# Side-chain swaps in a nanobody against a HicB family antitoxin

The target is a type II toxin-antitoxin system HicB family antitoxin from the Terrabacteria group.

Target sequence: MNTTLEEALSCHYRFDVIADPDGGYVVRFPDLPVCMTQVENVDEVSAAAEEIRTLWIETTFDLGQEIPLPTYPEEFSGKFNVRIPRSLHRDLVHRAEEEGVSLNQLVVSLLSDRSRWGTQSPGPQTTQRSSDPRKLAKVR

Starting nanobody, numbered sequentially along the chain: EVQLVESGGGLVQPGRSLTLSCAASGFPISSSFNGWYRQAPGKQRELVAAILNVLPMYADSVKGRFTISRDNAKNSIYLQMNSLRPEDTALYYCAAHLLGLGKKYWGQGTQVTVSS

Predicted starting complex, target first:
Amino acid sequence: MNTTLEEALSCHYRFDVIADPDGGYVVRFPDLPVCMTQVENVDEVSAAAEEIRTLWIETTFDLGQEIPLPTYPEEFSGKFNVRIPRSLHRDLVHRAEEEGVSLNQLVVSLLSDRSRWGTQSPGPQTTQRSSDPRKLAKVR
Amino acid sequence: EVQLVESGGGLVQPGRSLTLSCAASGFPISSSFNGWYRQAPGKQRELVAAILNVLPMYADSVKGRFTISRDNAKNSIYLQMNSLRPEDTALYYCAAHLLGLGKKYWGQGTQVTVSS
Repeated sequence: MNTTLEEALSCHYRFDVIADPDGGYVVRFPDLPVCMTQVENVDEVSAAAEEIRTLWIETTFDLGQEIPLPTYPEEFSGKFNVRIPRSLHRDLVHRAEEEGVSLNQLVVSLLSDRSRWGTQSPGPQTTQRSSDPRKLAKVR
Repeated sequence: EVQLVESGGGLVQPGRSLTLSCAASGFPISSSFNGWYRQAPGKQRELVAAILNVLPMYADSVKGRFTISRDNAKNSIYLQMNSLRPEDTALYYCAAHLLGLGKKYWGQGTQVTVSS
């Protein structure tokens, strides 16, 4: 019985195609851990993506392990809530008044200064580049 | 011609360790998905450990005890088996799936017997 395997093999998993600075293309599946391969020519991407996806899914099934379901990229609204110390809130309000900007504008400018994130910034993850409403990574 | 040859099996006491080796010829192991399977008497062959690219994957029954690795320079795949149990007794097979060819190759197997 492999109804679960058959379902996973028929799922549409998004994948990324990344041109390697040293040549070739990396194909990887964000929803399938470490499911990736590399090809020399872009024409090879489609076949390579299907092969590595199938191998990964079958291997995971054979190990008796759970196969993750596909996910879709989240849209980020640009809004979130934080709680800050009362003294910091006061300082930000006063500074915004002194600079003639809204509190929101000041906070955005401070957060946009990536140099203050230091060497411990969130890392070189590829969480950007697919912020559009596109739900699928495509290579044609 | 593609060939996989296993070695390192034997008789060991429970709680001891063994290292299995699989020498590959006819293709670079860096171009393949590699796995170790085992088959106990009267049982179906089961996958116990695999490497796809660089990430090892393990069956729950061996996780934390077995480690799969490969050495591209020696064109070889290994299975380090620690804390062996009688239920680990089986014929162990090395397998390789050659990417781009869609074909899987098997070794002849090496026997591991864990006897109390």

All structures and binding effects described here are computed, not measured.

## Round 1: Phe33→Trp/Asn34→Met/Leu55→Lys/Gly102→Ser

The predicted outcome of these swaps is no real change in binding. In CDR1, Trp33 keeps phenylalanine's packing against target Leu55 and Thr59 and adds a hydrogen bond to Thr59. In CDR3, Ser102 hydrogen-bonds to target Glu51, which glycine only grazes. The binder's Lys55 still meets target Val34, and its Met34 has no stable partner. The added bonds bring no evident benefit, and the starting design stays.

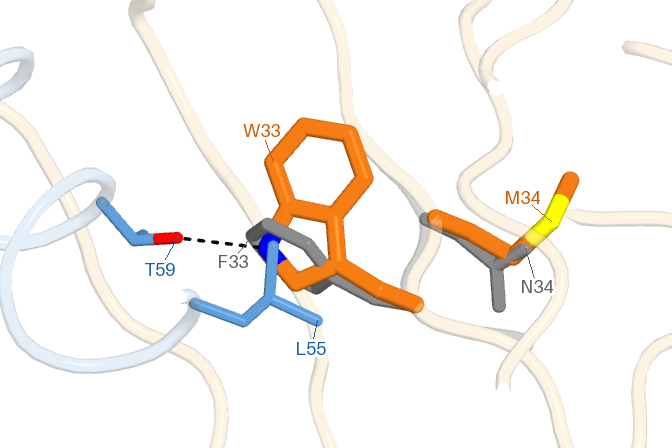
Phe33→Trp/Asn34→Met near target Leu55 and Thr59, with old side chains gray, new ones orange and target residues blue. Only one of the repeated predictions is pictured each time, with dashes for its possible hydrogen bonds; a bond that most other predictions lack is treated as absent in the text.

## Round 2: Tyr58→Met/Ala59→Gln/His97→Met/Leu98→His

This set is predicted to be affinity-neutral and is not kept. Met58 preserves the hydrogen bond to target Gln65, which comes from the binder's backbone and so needs no tyrosine. Gln59, like alanine, only brushes target Leu63. In CDR3, Met97 loosens the contact with target Leu55, and His98 loses a faint one with target Glu51.

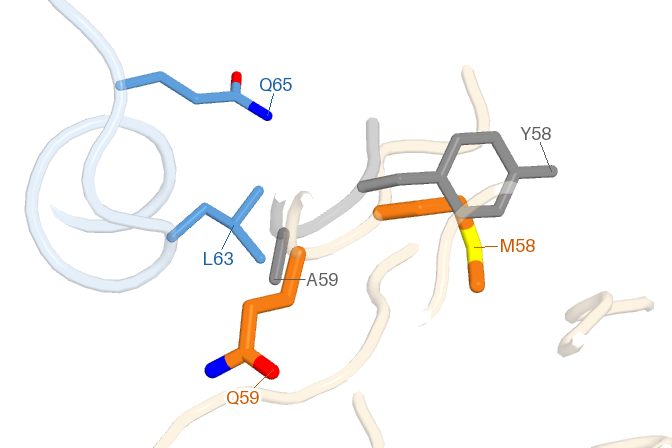
Tyr58→Met/Ala59→Gln beside target Leu63 and Gln65.

## Round 3: Phe33→His/Met57→Gly/Tyr58→Phe/Gly100→Phe

In short, worse binding is expected, and the swaps are dropped. The variant cannot be placed reliably on the target. Removing the Met57 side chain, which rests against target Thr60 and Leu63, may cost nonpolar contact, as may a more polar ring at binder position 33.

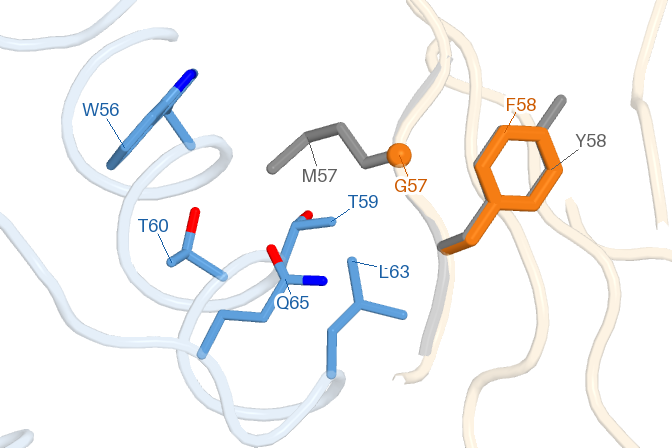
Met57→Gly/Tyr58→Phe laid onto the earlier design's pose, with target Trp56, Thr59, Thr60, Leu63 and Gln65.

## Round 4: Leu52→Thr/Ala59→Thr

The computed outcome of this pair is a loss of binding, so the starting design remains. Beforehand, binder Leu52 lies against target Trp56 and Ala59 skims target Leu63. A shorter, more polar threonine may cover the tryptophan poorly, but there is no trustworthy model of the new contacts.

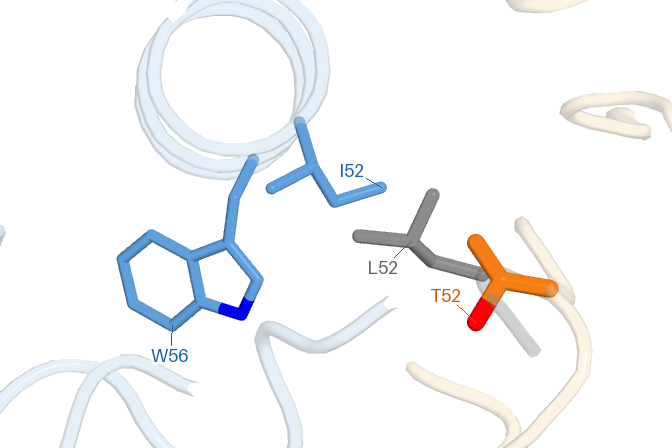
Leu52→Thr laid onto the earlier design's pose, with target Ile52 and Trp56.

## Round 5: Tyr58→Asn/Leu101→Ile

These swaps are modelled as affinity-neutral and are left behind. Asn58 retains the backbone bond to target Gln65, and Ile101 is as marginal to target Glu51 as leucine is. Nearby packing rearranges, with binder Phe33 trading target Thr59 for Ile52.

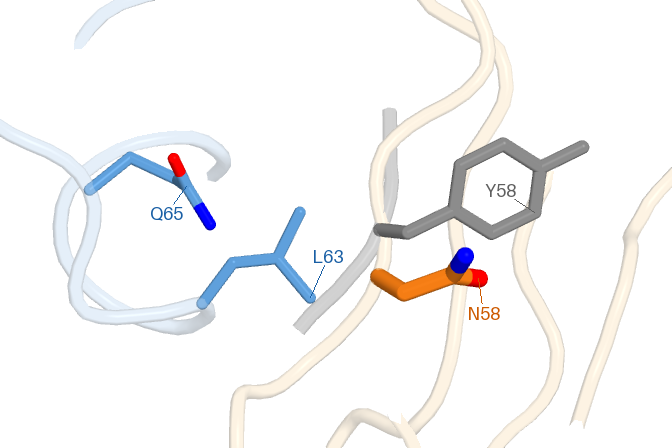
Tyr58→Asn beside target Leu63 and Gln65.

## Round 6: Tyr58→Leu/Gly100→His

The short prediction for this pair is no change in binding, and neither swap is adopted. Both positions bond through their backbones, Leu58 to target Gln65 and His100 to target Glu51, which probably explains why new side chains are tolerated.

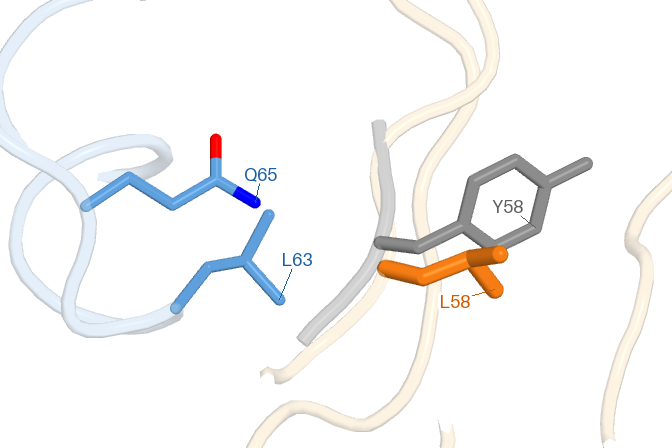
Tyr58→Leu beside target Leu63 and Gln65.

## Round 7: Phe33→Trp/Gly102→Asn

The predicted outcome of these swaps is a gain in binding, making this the best design so far. Trp33 still covers target Leu55 and Thr59, and its indole NH offers Thr59 a hydrogen bond that phenylalanine cannot. Asn102 turns a glancing contact with target Glu51 into packing and a backbone hydrogen bond. Either swap may help, although similar contacts bring no gain alongside the other swaps of round 1.

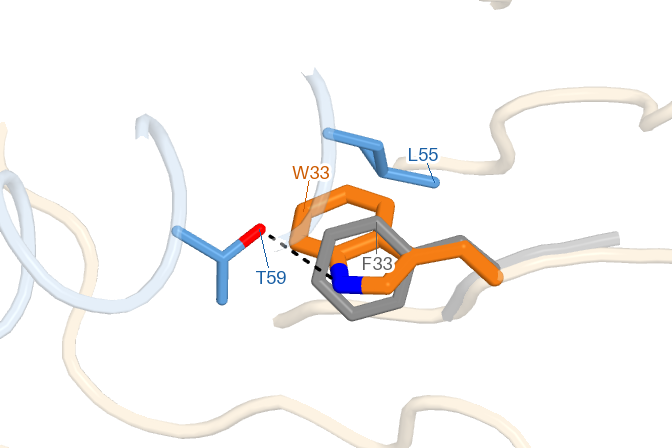
Phe33→Trp with target Leu55 and Thr59.

## Round 8: Pro28→Thr/Asn102→Ser

This pair is computed to be affinity-neutral and is not retained. Ser102 keeps the backbone bond to target Glu51 and replaces asparagine's packing with a hydrogen bond, apparently an even exchange. Binder position 28 makes no lasting contact either way.

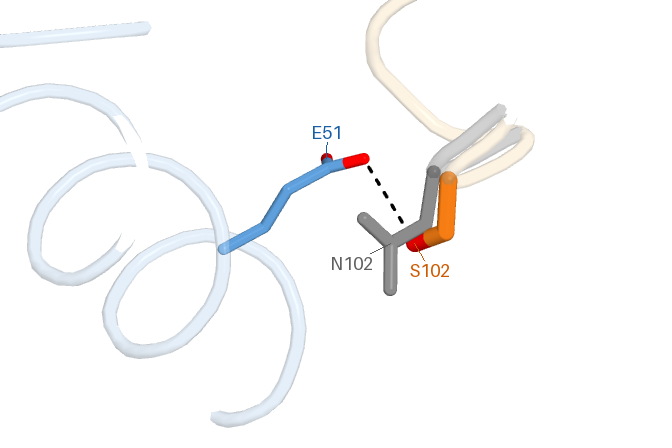
Asn102→Ser with target Glu51.

## Round 9: Val54→Gly/Lys104→Arg

In brief, better binding is predicted, and both swaps are carried forward. Neither valine nor glycine at binder position 54 steadily engages the target, and Arg104 gains only a faint touch on target Leu55. These contacts do not explain the gain.

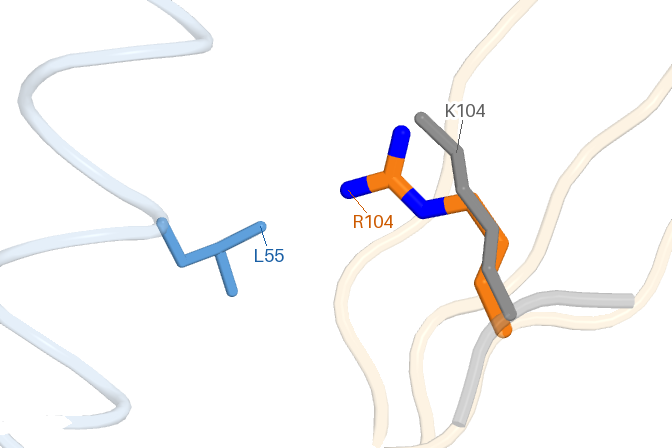
Lys104→Arg near target Leu55.

## Round 10: Leu52→Gln/Arg104→Lys

The modelled outcome here is no real change in binding, so the round 9 design stands. Gln52 exchanges packing against target Trp56 for light contact with target Met36, Ile52 and Leu55, while binder Asn53 loses its bond to the backbone of target Val34. Lys104 grazes target Leu55 much as arginine does.

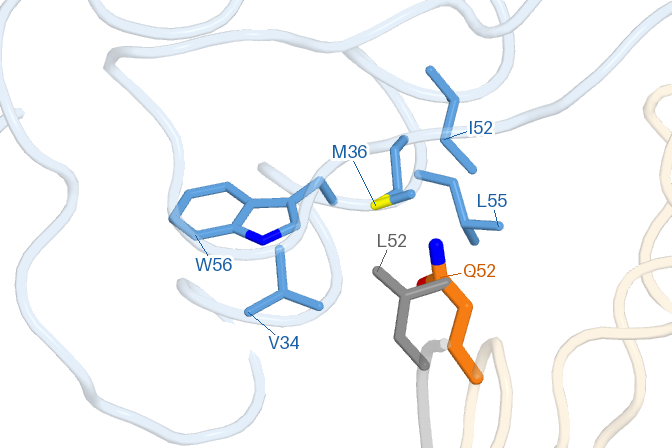
Leu52→Gln among target Val34, Met36, Ile52, Leu55 and Trp56.

## Round 11: Tyr58→Met/His97→Met

These swaps are predicted to be affinity-reducing and are discarded. Met58 keeps the backbone bond to target Gln65. Met97 lies against target Leu55 but cannot replace the hydrogen bond that His97 now makes to target Glu51. Binder Trp33, Asn53 and Asn102 also lose contacts. Both swaps are tolerated in round 2, when His97 lacks that bond, which suggests that their cost depends on the surrounding polar network.

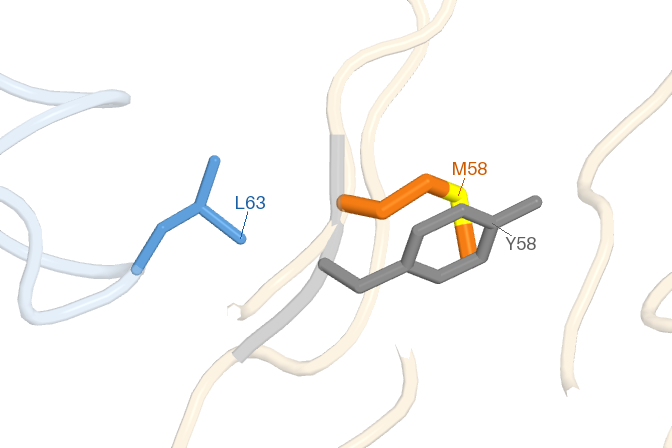
Tyr58→Met beside target Leu63.

## Round 12: Asn53→Asp/Arg104→Lys

The short version is an expectation of worse binding, and the pair is dropped. Binder Asn53 hydrogen-bonds to the backbone of target Val34 and Met36, whereas Asp53 scarcely reaches Met36. Aspartate lacks the amide NH₂ that can donate to backbone carbonyls, a plausible cause. Lys104 also loses a slight contact with target Leu55, but that swap is tolerated in round 10.

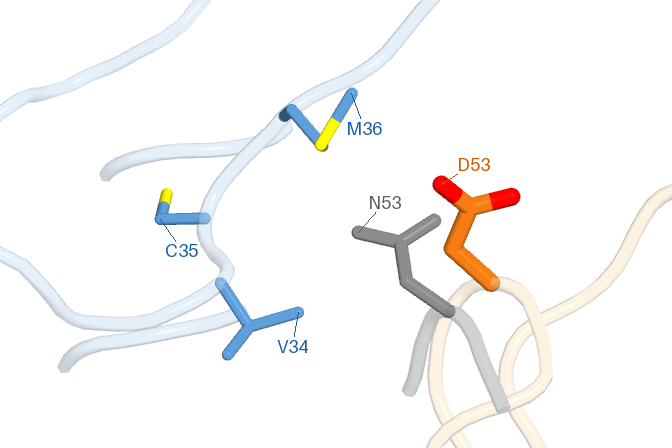
Asn53→Asp with target Val34, Cys35 and Met36.

## Round 13: Ile29→Val/Ser31→Ile/Leu55→Tyr/Leu99→Ile

The computed outcome of this set is a gain in binding, and it becomes the best design so far. Where Leu99 brushes target Thr37, Glu51, Ile52 and Leu55, Ile99 settles against Leu55, perhaps because its branching fits the helix surface better. Binder Tyr55 maintains packing with target Val34, while Val29 and Ile31 make no steady contact. No single swap can be credited.

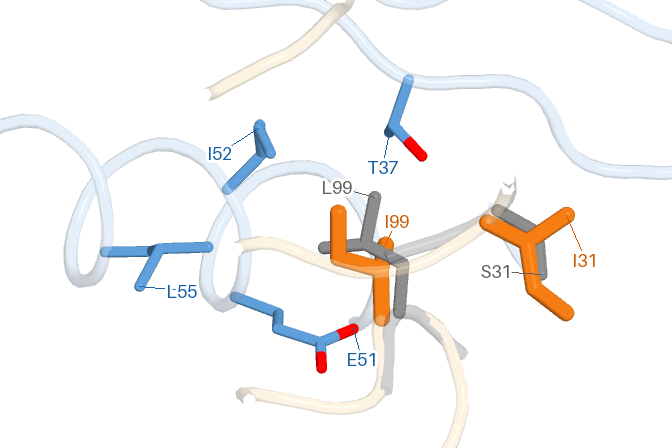
Leu99→Ile/Ser31→Ile with target Thr37, Glu51, Ile52 and Leu55.

## Round 14: Tyr55→Ile/Arg104→Lys

This pair is modelled as affinity-neutral and is not kept. Binder Ile55 meets target Val34 as tyrosine does, so an aromatic ring seems unnecessary there. Lys104 gives up arginine's marginal contact with target Leu55 at no evident cost.

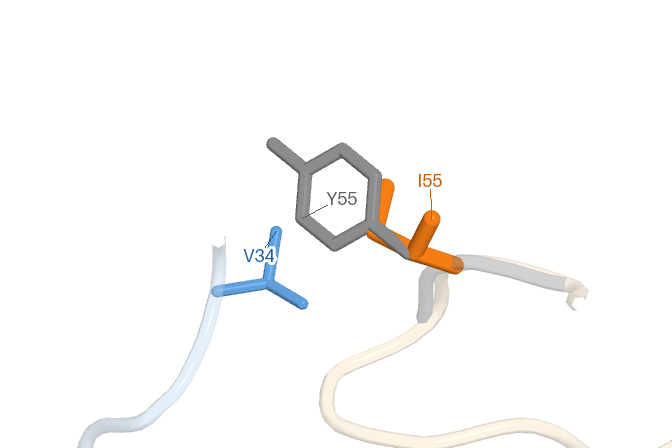
Tyr55→Ile beside target Val34.

## Round 15: Leu52→Trp/Ile99→His/Leu101→Tyr/Asn102→His

Put briefly, far worse binding is predicted, and the set is rejected. Trp52 presses against target Cys35, Ile52, Leu55 and Trp56, in a region that leucine now touches only lightly. His99 leaves target Leu55 to bond with target Glu51, which Tyr101 still only skims. Meanwhile, binder His97 and position 102 lose their hydrogen bonds to that glutamate. The bulkier residues may crowd the interface and disturb CDR3, outweighing the new contacts.

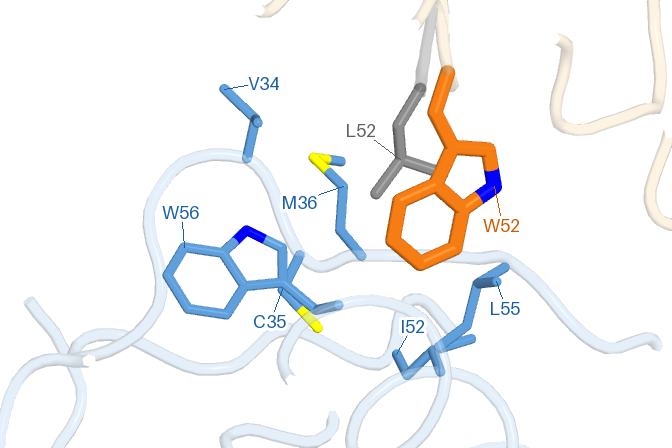
Leu52→Trp among target Val34, Cys35, Met36, Ile52, Leu55 and Trp56.

## Round 16: Asn53→Tyr/Ala59→Tyr

The predicted outcome of these swaps is a loss of binding, so the round 13 design holds. Tyr53 packs and hydrogen-bonds with target Thr37 but abandons the backbone of target Val34 and Met36. Tyr59 makes fuller contact with target Leu63 than alanine does. As in round 12, the lost asparagine bonds are a likely cause.

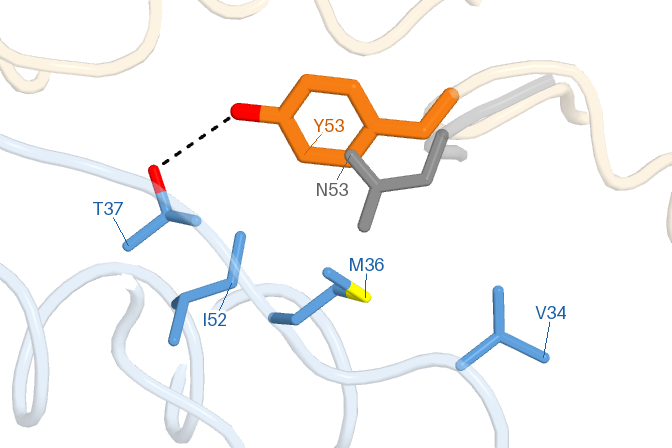
Asn53→Tyr with target Val34, Met36, Thr37 and Ile52.

## Round 17: Tyr55→Arg/Tyr58→Phe/Ala59→Leu/Leu98→Trp

This set is computed to be affinity-neutral and is not adopted. Arg55 still lies against target Val34, Phe58 keeps the backbone bond to target Gln65, and Trp98 remains peripheral to target Glu51. Leu59 gains packing with target Leu63, while binder Tyr37 loses a hydrogen bond to target Asp62, changes that may offset each other.

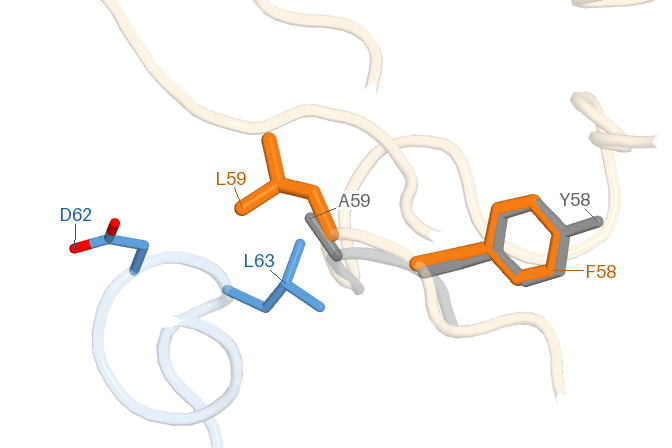
Tyr58→Phe/Ala59→Leu beside target Asp62 and Leu63.

## The resulting design

The best design overall comes from round 13 and carries Ile29→Val/Ser31→Ile/Phe33→Trp/Val54→Gly/Leu55→Tyr/Leu99→Ile/Gly102→Asn/Lys104→Arg. It is predicted to bind far better than the starting nanobody, with moderate confidence in the modelled interface.

Final sequence: EVQLVESGGGLVQPGRSLTLSCAASGFPVSISWNGWYRQAPGKQRELVAAILNGYPMYADSVKGRFTISRDNAKNSIYLQMNSLRPEDTALYYCAAHLIGLNKRYWGQGTQVTVSS

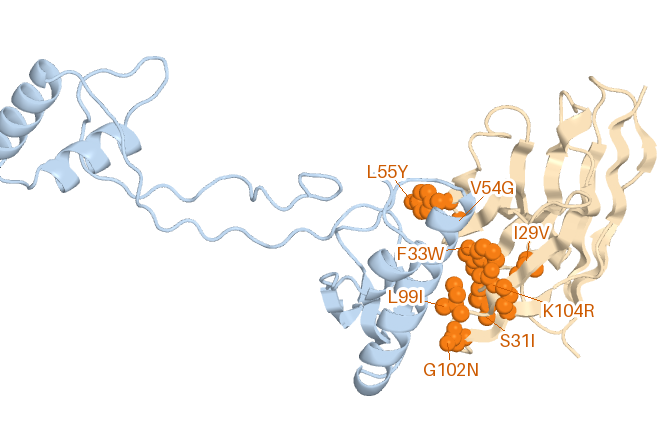
The whole final complex, with the target pale blue, the binder pale orange and side chains that differ from the start as orange spheres.

## What this target wants from a binder

The predictions favor nonpolar cover for the target's helical surface from Leu55 to Leu63. Binder Trp33, Leu47, Met57 and Ile99 supply it, with hydrogen bonds from Trp33 to target Thr59 and from framework Tyr37 to target Asp62. They also favor specific polar anchors: the amide of binder Asn53 against the backbone of target Val34 and Met36, and a CDR3 cluster around target Glu51 formed by His97, the backbone of Gly100, and asparagine or serine at 102.

Binder position 58 accepts varied side chains, apparently because its backbone bonds to target Gln65, and binder position 55 seems to need only enough hydrocarbon to meet target Val34.

The predictions argue against replacing binder Asn53 or breaking the bonds to target Glu51. Stripping the side chain from binder Met57, or placing threonine or tryptophan at binder position 52, also accompanies weaker predicted binding. Because every round combines swaps, each of these single-position preferences remains an inference.